The target is bacteriophage lambda head decoration protein D, from Hyphomicrobiales.

Target sequence, possibly a single domain: MSLGRQNALQVIHYLRIKVNFNDAGIASGVGKQWLPKGALILGTDVYIGAVFNAATTNVLLVGTVGDANNLIVAAGDVDETAVALTKGIKPTGAALGPLAAPKQVQVTYTQTGTAATAGTATIVIAYVPDNDQ

Starting nanobody, numbered sequentially like the target: QVKLEESGGGLVQAGRSLRLSCAASEHLDSFAKVGWFRQAPGKERESVAVIYVKTGRTSYADSVKGRFTISRDNAKKTLYLQMNSLKPEDTAVYYCAALGRYYYPQYSWGQGTQVTVSS

Here is the predicted structure of the unmutated complex.
Amino acid sequence: MSLGRQNALQVIHYLRIKVNFNDAGIASGVGKQWLPKGALILGTDVYIGAVFNAATTNVLLVGTVGDANNLIVAAGDVDETAVALTKGIKPTGAALGPLAAPKQVQVTYTQTGTAATAGTATIVIAYVPDNDQ
Amino acid sequence: QVKLEESGGGLVQAGRSLRLSCAASEHLDSFAKVGWFRQAPGKERESVAVIYVKTGRTSYADSVKGRFTISRDNAKKTLYLQMNSLKPEDTAVYYCAALGRYYYPQYSWGQGTQVTVSS
């Protein structure tokens, strides 16, 4: 039931997530922090702090557990092989618009060729919660 | 299925140039990445040059920086690799590759074109 007023805590919230190339399970996806039901993702920034250096391919994806693994950060949104900050990556699909349910952020890194010996990313998801009660 | 066809390979003397072409069956803007890889005998396939389609940014392997240039012609659905100052160690089968946006990881590969650099 909505009383026609907002909560006092209408601020932008951030999830800040760090991953390393060798985090356990990262090739299949690692679950990270949660976004609440109704969250509206405003954009995602990705800082590559150390280049992902597998010999043939390096692909970093961000999604939510139970959905496609690329709806927050898709292939080609970042250059995994250069130190840089990429700002303002827009969500797609089920991650576009207010979330229908609480969702756990999932980060996937896959590689081919001689295995990576380095790679770090810091992922910042900016969102607003649903406070229209 | 995306189809990629390389051309332009051959035998060339060290110090000379060669230009590879890759014709794609789909518009290049439909991909996340497009690029060139190579595989020398007894070695694993390695990245040579990549275009990040959304931004247009390019990336090169250290061994080819300053000598190779990747480019594209969207109207012709064609990816190019200009290879200057060729060395015998550039001898390899060169593959055109494209990474799709929708499935992870989904690279499409061409059949390869042989480049042989003689001293």

All structures and binding effects described here are computed predictions, not measurements.

## Candidate 1: CDR2 and CDR3

Y52F/Y104A ranks far better than the starting design and becomes the incumbent. In the binder's CDR2, Y52 hydrogen-bonds to target D79. Without the hydroxyl, F52 loses that bond but still rests against D79 and also meets G76. A glycine leaves backbone exposed, which may suit a flat, nonpolar ring. Binder position 104, in CDR3, has no steady contact before or after, though either replacement could be responsible for the gain.

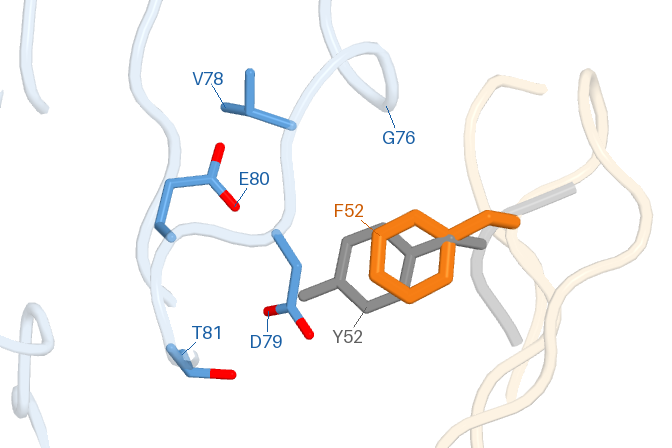
Y52F beside target G76, V78, D79 and E80, with the old side chain gray, the new one orange and target residues blue. Throughout, dashed lines are the polar contacts of just the one model drawn; a bond that most other predictions lack is treated as absent in the text.

## Candidate 2: positions 52 and 104

F52L/A104Y ranks worse than the incumbent. L52 keeps contact with target D79 but no longer reaches G76. The restored Y104 leans against target N69, and binder S59 gains a hydrogen bond to D79. These additions do not compensate, perhaps because leucine covers the target loop less fully than a ring does.

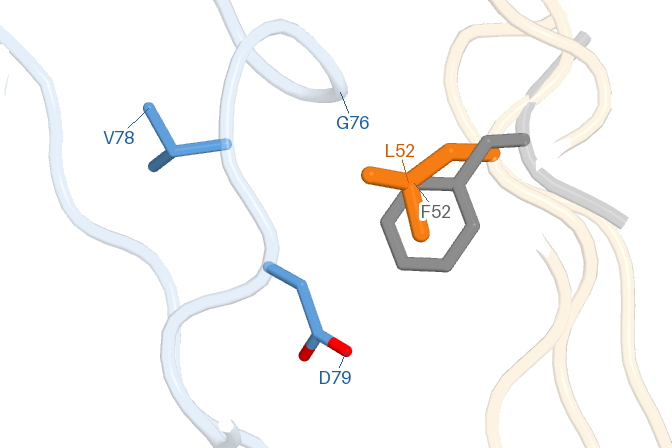
F52L near target G76, V78 and D79.

## Candidate 3: positions 101 and 107

With R101Y/Y107H, both in CDR3, the design ranks far worse. Binder residue 101 keeps its backbone hydrogen bond to target N70, and H107 sits against target T57 as the tyrosine did. The pair removes a positive charge and shrinks a ring, but the contacts do not explain the drop.

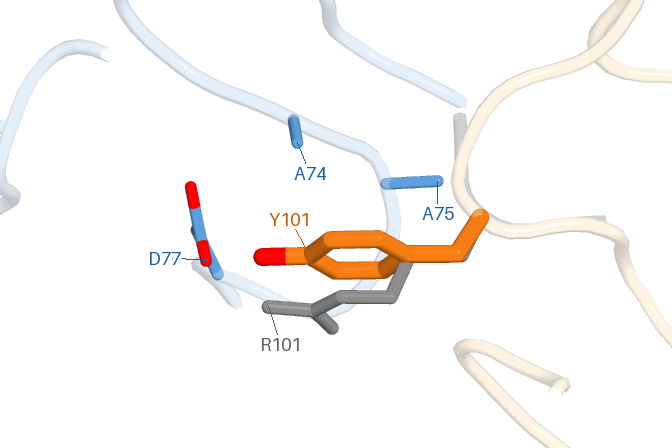
R101Y with target A74, A75 and D77.

## Candidate 4: positions 103 and 107

Y103W/Y107H also ranks far worse. Binder Y103 only grazes target N70, whereas the larger W103 settles against A68. H107 again preserves the contact with target T57. Histidine is common to this candidate and the previous one, which casts suspicion on it, but neither tests it alone.

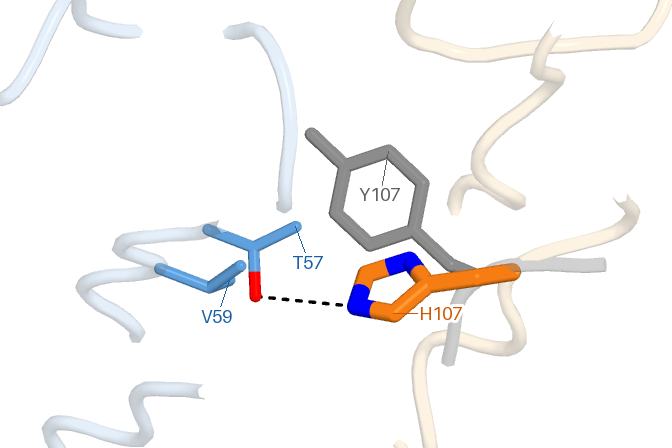
Y107H next to target T57 and V59.

## Candidate 5: positions 52 and 54

Replacing two CDR2 residues, F52Q/K54N, gives a design that ranks far worse. Q52 hydrogen-bonds to the target backbone at G76 and V78 and lies against V78 and D79. N54 trades the lysine's salt bridge with target D77 for a bond to the G76 backbone, and binder R57 loses its salt bridge with D79. Neutral hydrogen bonds seem a poor substitute for a ring and charge pairing on this acidic loop.

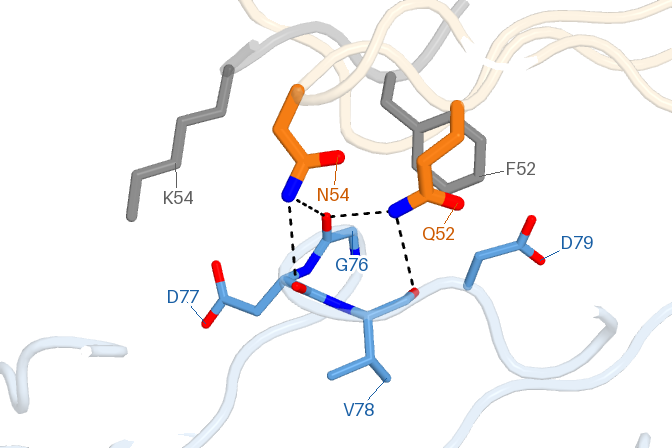
F52Q/K54N along target G76, D77, V78 and D79.

## Candidate 6: positions 52 and 102

The F52N/Y102D design ranks worse. N52 stays against target G76 and hydrogen-bonds to its backbone and to D79. In CDR3, D102 only brushes target N70, where Y102 made a backbone hydrogen bond, and binder framework residue F37 loses touch with target T57. Extra polar bonds at 52 again bring no net benefit, possibly because an amide gives up bonds to water to make them.

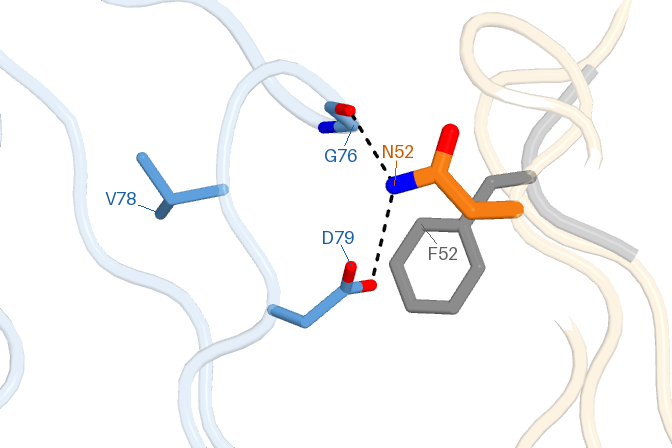
F52N beside target G76, V78 and D79.

## Candidate 7: CDR2 and CDR3

T55S/Y102D/A104P/Y107H ranks better, and all four replacements pass into the new incumbent. Binder positions 55 and 104 have no steady target contact before or after. D102 gives up the backbone bond to target N70, and H107 remains against target T57.

The visible gain is at the unchanged binder Y103, which now lies against target N69 and N70 as well as L61 and A68. Proline restricts the backbone and may hold its neighbor in place, although no replacement is isolated. Y102D and Y107H, both seen in worse-ranking candidates, are evidently tolerated in this combination.

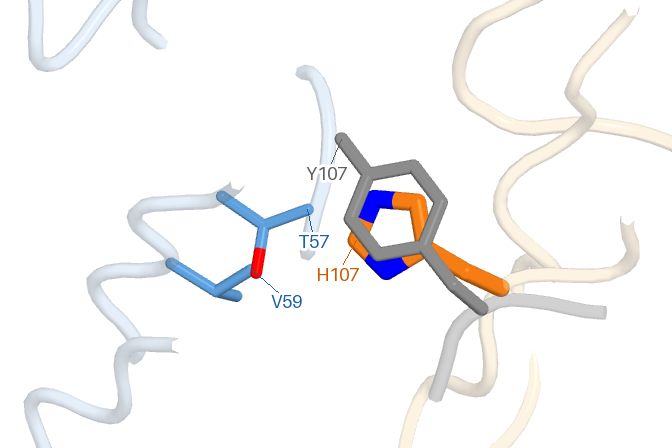
Y107H with target T57 and V59.

## Candidate 8: positions 52 and 103

F52V/Y103S ranks far worse than the new incumbent. V52 still touches target G76 and D79, though with a smaller side chain. S103 hydrogen-bonds to the side chain and backbone of target N69 but gives up the tyrosine's packing across L61, A68, N69 and N70. Binder E44 also loses contact with target A55. Removing both rings probably leaves too little surface buried.

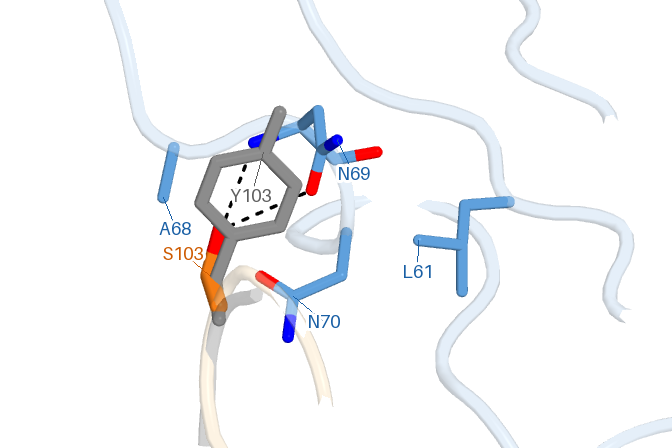
Y103S among target L61, A68, N69 and N70.

## Candidate 9: positions 33 and 52

With K33L/F52Y, the design ranks far worse. In CDR1, K33 lies against target G76 and forms a salt bridge with E80, while L33 makes no steady contact. Y52 keeps the ring's contacts and regains the hydrogen bond to target D79. The lost charge pair is the more obvious cause, but the returning hydroxyl may also contribute.

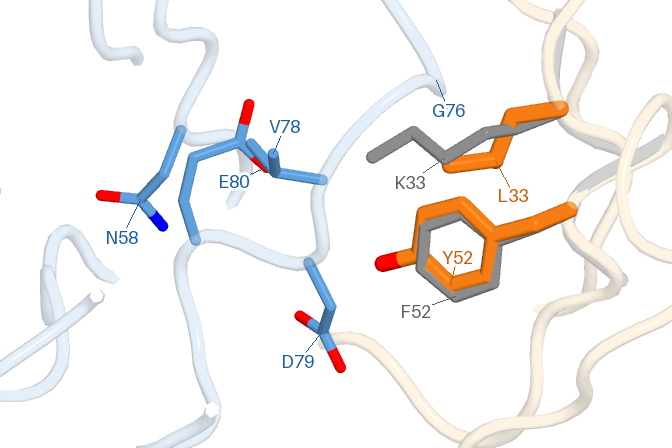
K33L/F52Y near target N58, G76, V78, D79 and E80.

## Candidate 10: positions 99 and 103

The CDR3 pair L99Y/Y103L ranks far worse. L99 rests on target A75, whereas Y99 finds no steady partner, and L103 keeps only a faint touch on target N69. Binder P105 also parts from A75, and binder W109 from target T57. Such scattered losses suggest a shifted pose, perhaps because tyrosine is too bulky at 99.

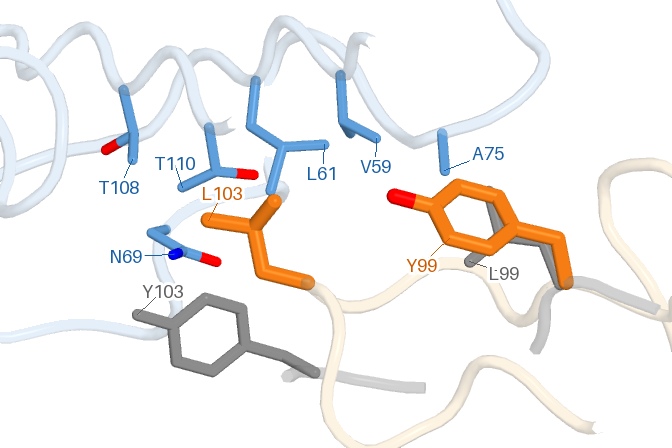
L99Y/Y103L, with the old binder laid onto the new pose, near target V59, L61, N69, A75, T108 and T110.

## Candidate 11: positions 32 and 103

A32R/Y103L ranks worse. In CDR1, R32 touches target A75 just as alanine did, with no new salt bridge. L103 holds target A68 and N70 but lets go of L61 and N69. Binder P105 exchanges target A75 for V59, binder W109 leaves T57, and the salt bridge from binder K33 to E80 disappears. Leucine again covers less than tyrosine, though its effect cannot be separated from the arginine's.

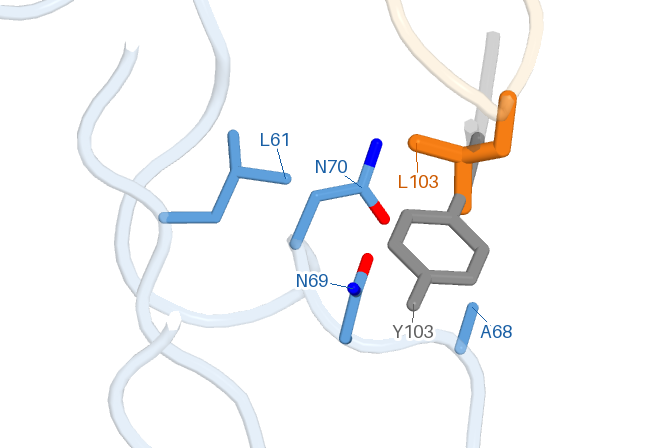
Y103L beside target L61, A68, N69 and N70.

## Candidate 12: positions 52 and 105

Introducing F52K/P105G yields a design that ranks far worse. K52 swaps the ring's packing for a salt bridge with target D79, while binder K54 and R57 lose theirs with D77 and D79. The new charge thus appears to compete with its neighbors.

P105 sits against target L61 and A75, but G105 only skims V59 and L61 and probably loosens CDR3. Binder L99 gains target V59, while binder Y103 loses N70.

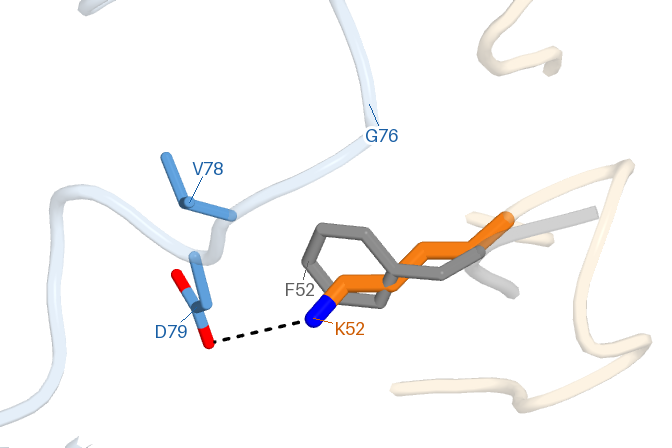
F52K facing target G76, V78 and D79.

## Candidate 13: positions 101 and 102

R101K/D102L ranks about the same, so the incumbent stays. Both original residues have only a marginal contact with target N70, and neither new one has a steady contact. This fits two side chains that contribute little to the interface in this design.

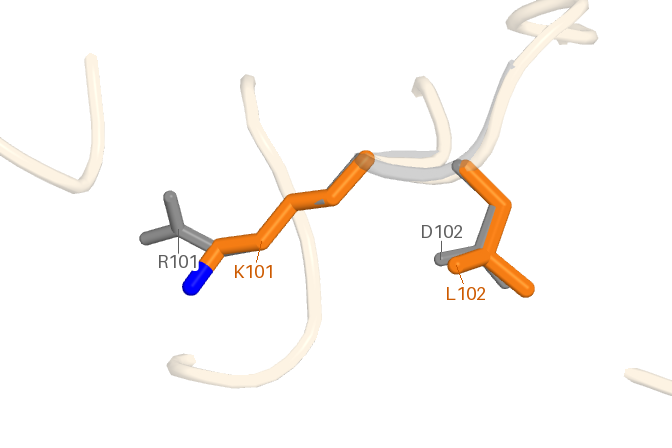
R101K/D102L, with no target residue close enough to be drawn.

## Candidate 14: positions 52 and 103

F52R/Y103L ranks far worse. R52 lies along target G76, V78 and D79, bonds to the V78 backbone and forms salt bridges with D79 and E80. As with lysine at 52, however, binder K54 and R57 lose their salt bridges. L103 retains only target A68 and N70, and binder P105 leaves A75. The arginine's rich contacts apparently cannot offset the disturbance around it and the smaller side chain at 103.

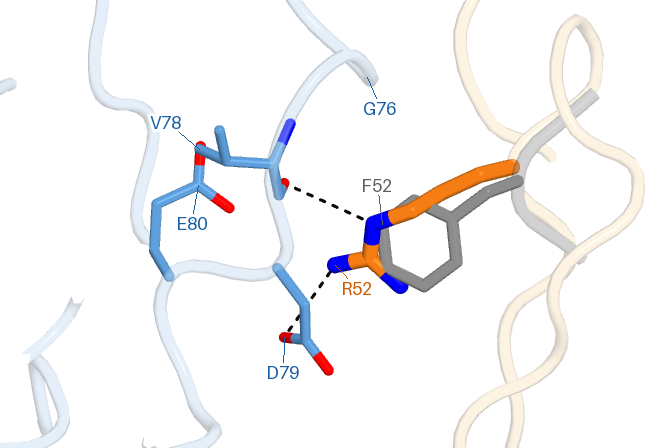
F52R against target G76, V78, D79 and E80.

## Candidate 15: positions 101 and 103

R101Y/Y103W ranks better and takes over as the incumbent. Where R101 hardly reached target N70, Y101 makes a backbone hydrogen bond to it and rests against A74. W103 keeps target L61 and N69 and exchanges A68 and N70 for the strand residues T108 and T110. Binder L99 gains target V59, and binder P105 trades A75 for V59 and T110. The salt bridge from binder R57 to target D79 is lost.

The broad indole plausibly helps seat CDR3 across the target's strands. Each replacement earlier appeared with Y107H in a candidate that ranked far worse, yet H107 is present here too. The difference may lie in their pairing or in the S55, D102 and P104 acquired since.

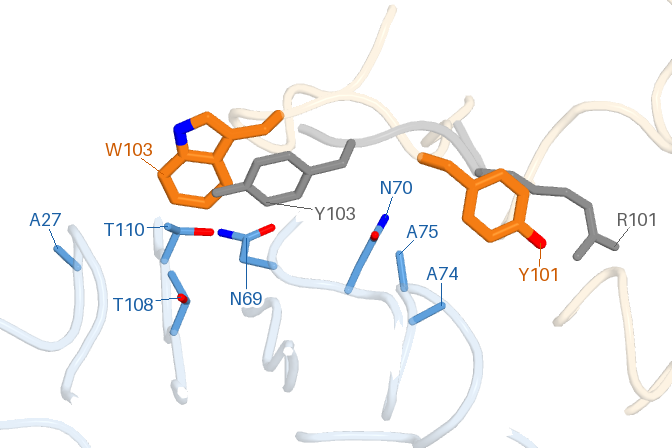
R101Y/Y103W among target A27, N69, N70, A74, A75, T108 and T110.

## What the predictions favor

Candidate 15 is the best design overall. It carries Y52F/T55S/R101Y/Y102D/Y103W/Y104P/Y107H and ranks far better than the start, with a confidently predicted interface.

Final sequence: QVKLEESGGGLVQAGRSLRLSCAASEHLDSFAKVGWFRQAPGKERESVAVIFVKSGRTSYADSVKGRFTISRDNAKKTLYLQMNSLKPEDTAVYYCAALGYDWPPQHSWGQGTQVTVSS

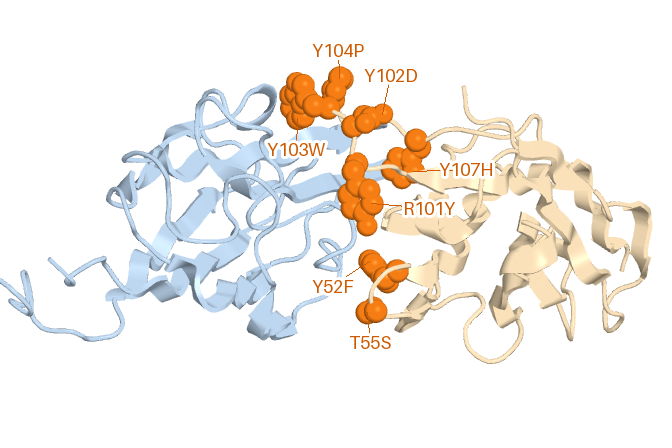
The final complex, with the target pale blue, the binder pale orange and side chains that differ from the start as orange spheres.

Because replacements always came in groups, preferences at single positions are inferences. On the target's acidic loop, the predictions favor phenylalanine at binder position 52, against G76 and D79, with binder K33 and K54 pairing with E80 and D77. The salt bridge from binder R57 appears dispensable.

On the target's strands, they favor a large aromatic at binder 103, covering L61, T108 and T110, with binder L99 and P105 supplying compact nonpolar contacts around V59. Binder Y101 and P104 suit this arrangement, and H107 rests on target T57. The binder's framework completes the interface and was never varied: F37, R45 and W109 gather around target T56, and E44 hydrogen-bonds to T114.

The predictions argue against aliphatic, polar or positively charged side chains at binder 52, smaller ones at 103, tyrosine at 99, glycine at 105 and the loss of either lysine. They do not favor hydrogen bonds or salt bridges gained at the expense of aromatic packing.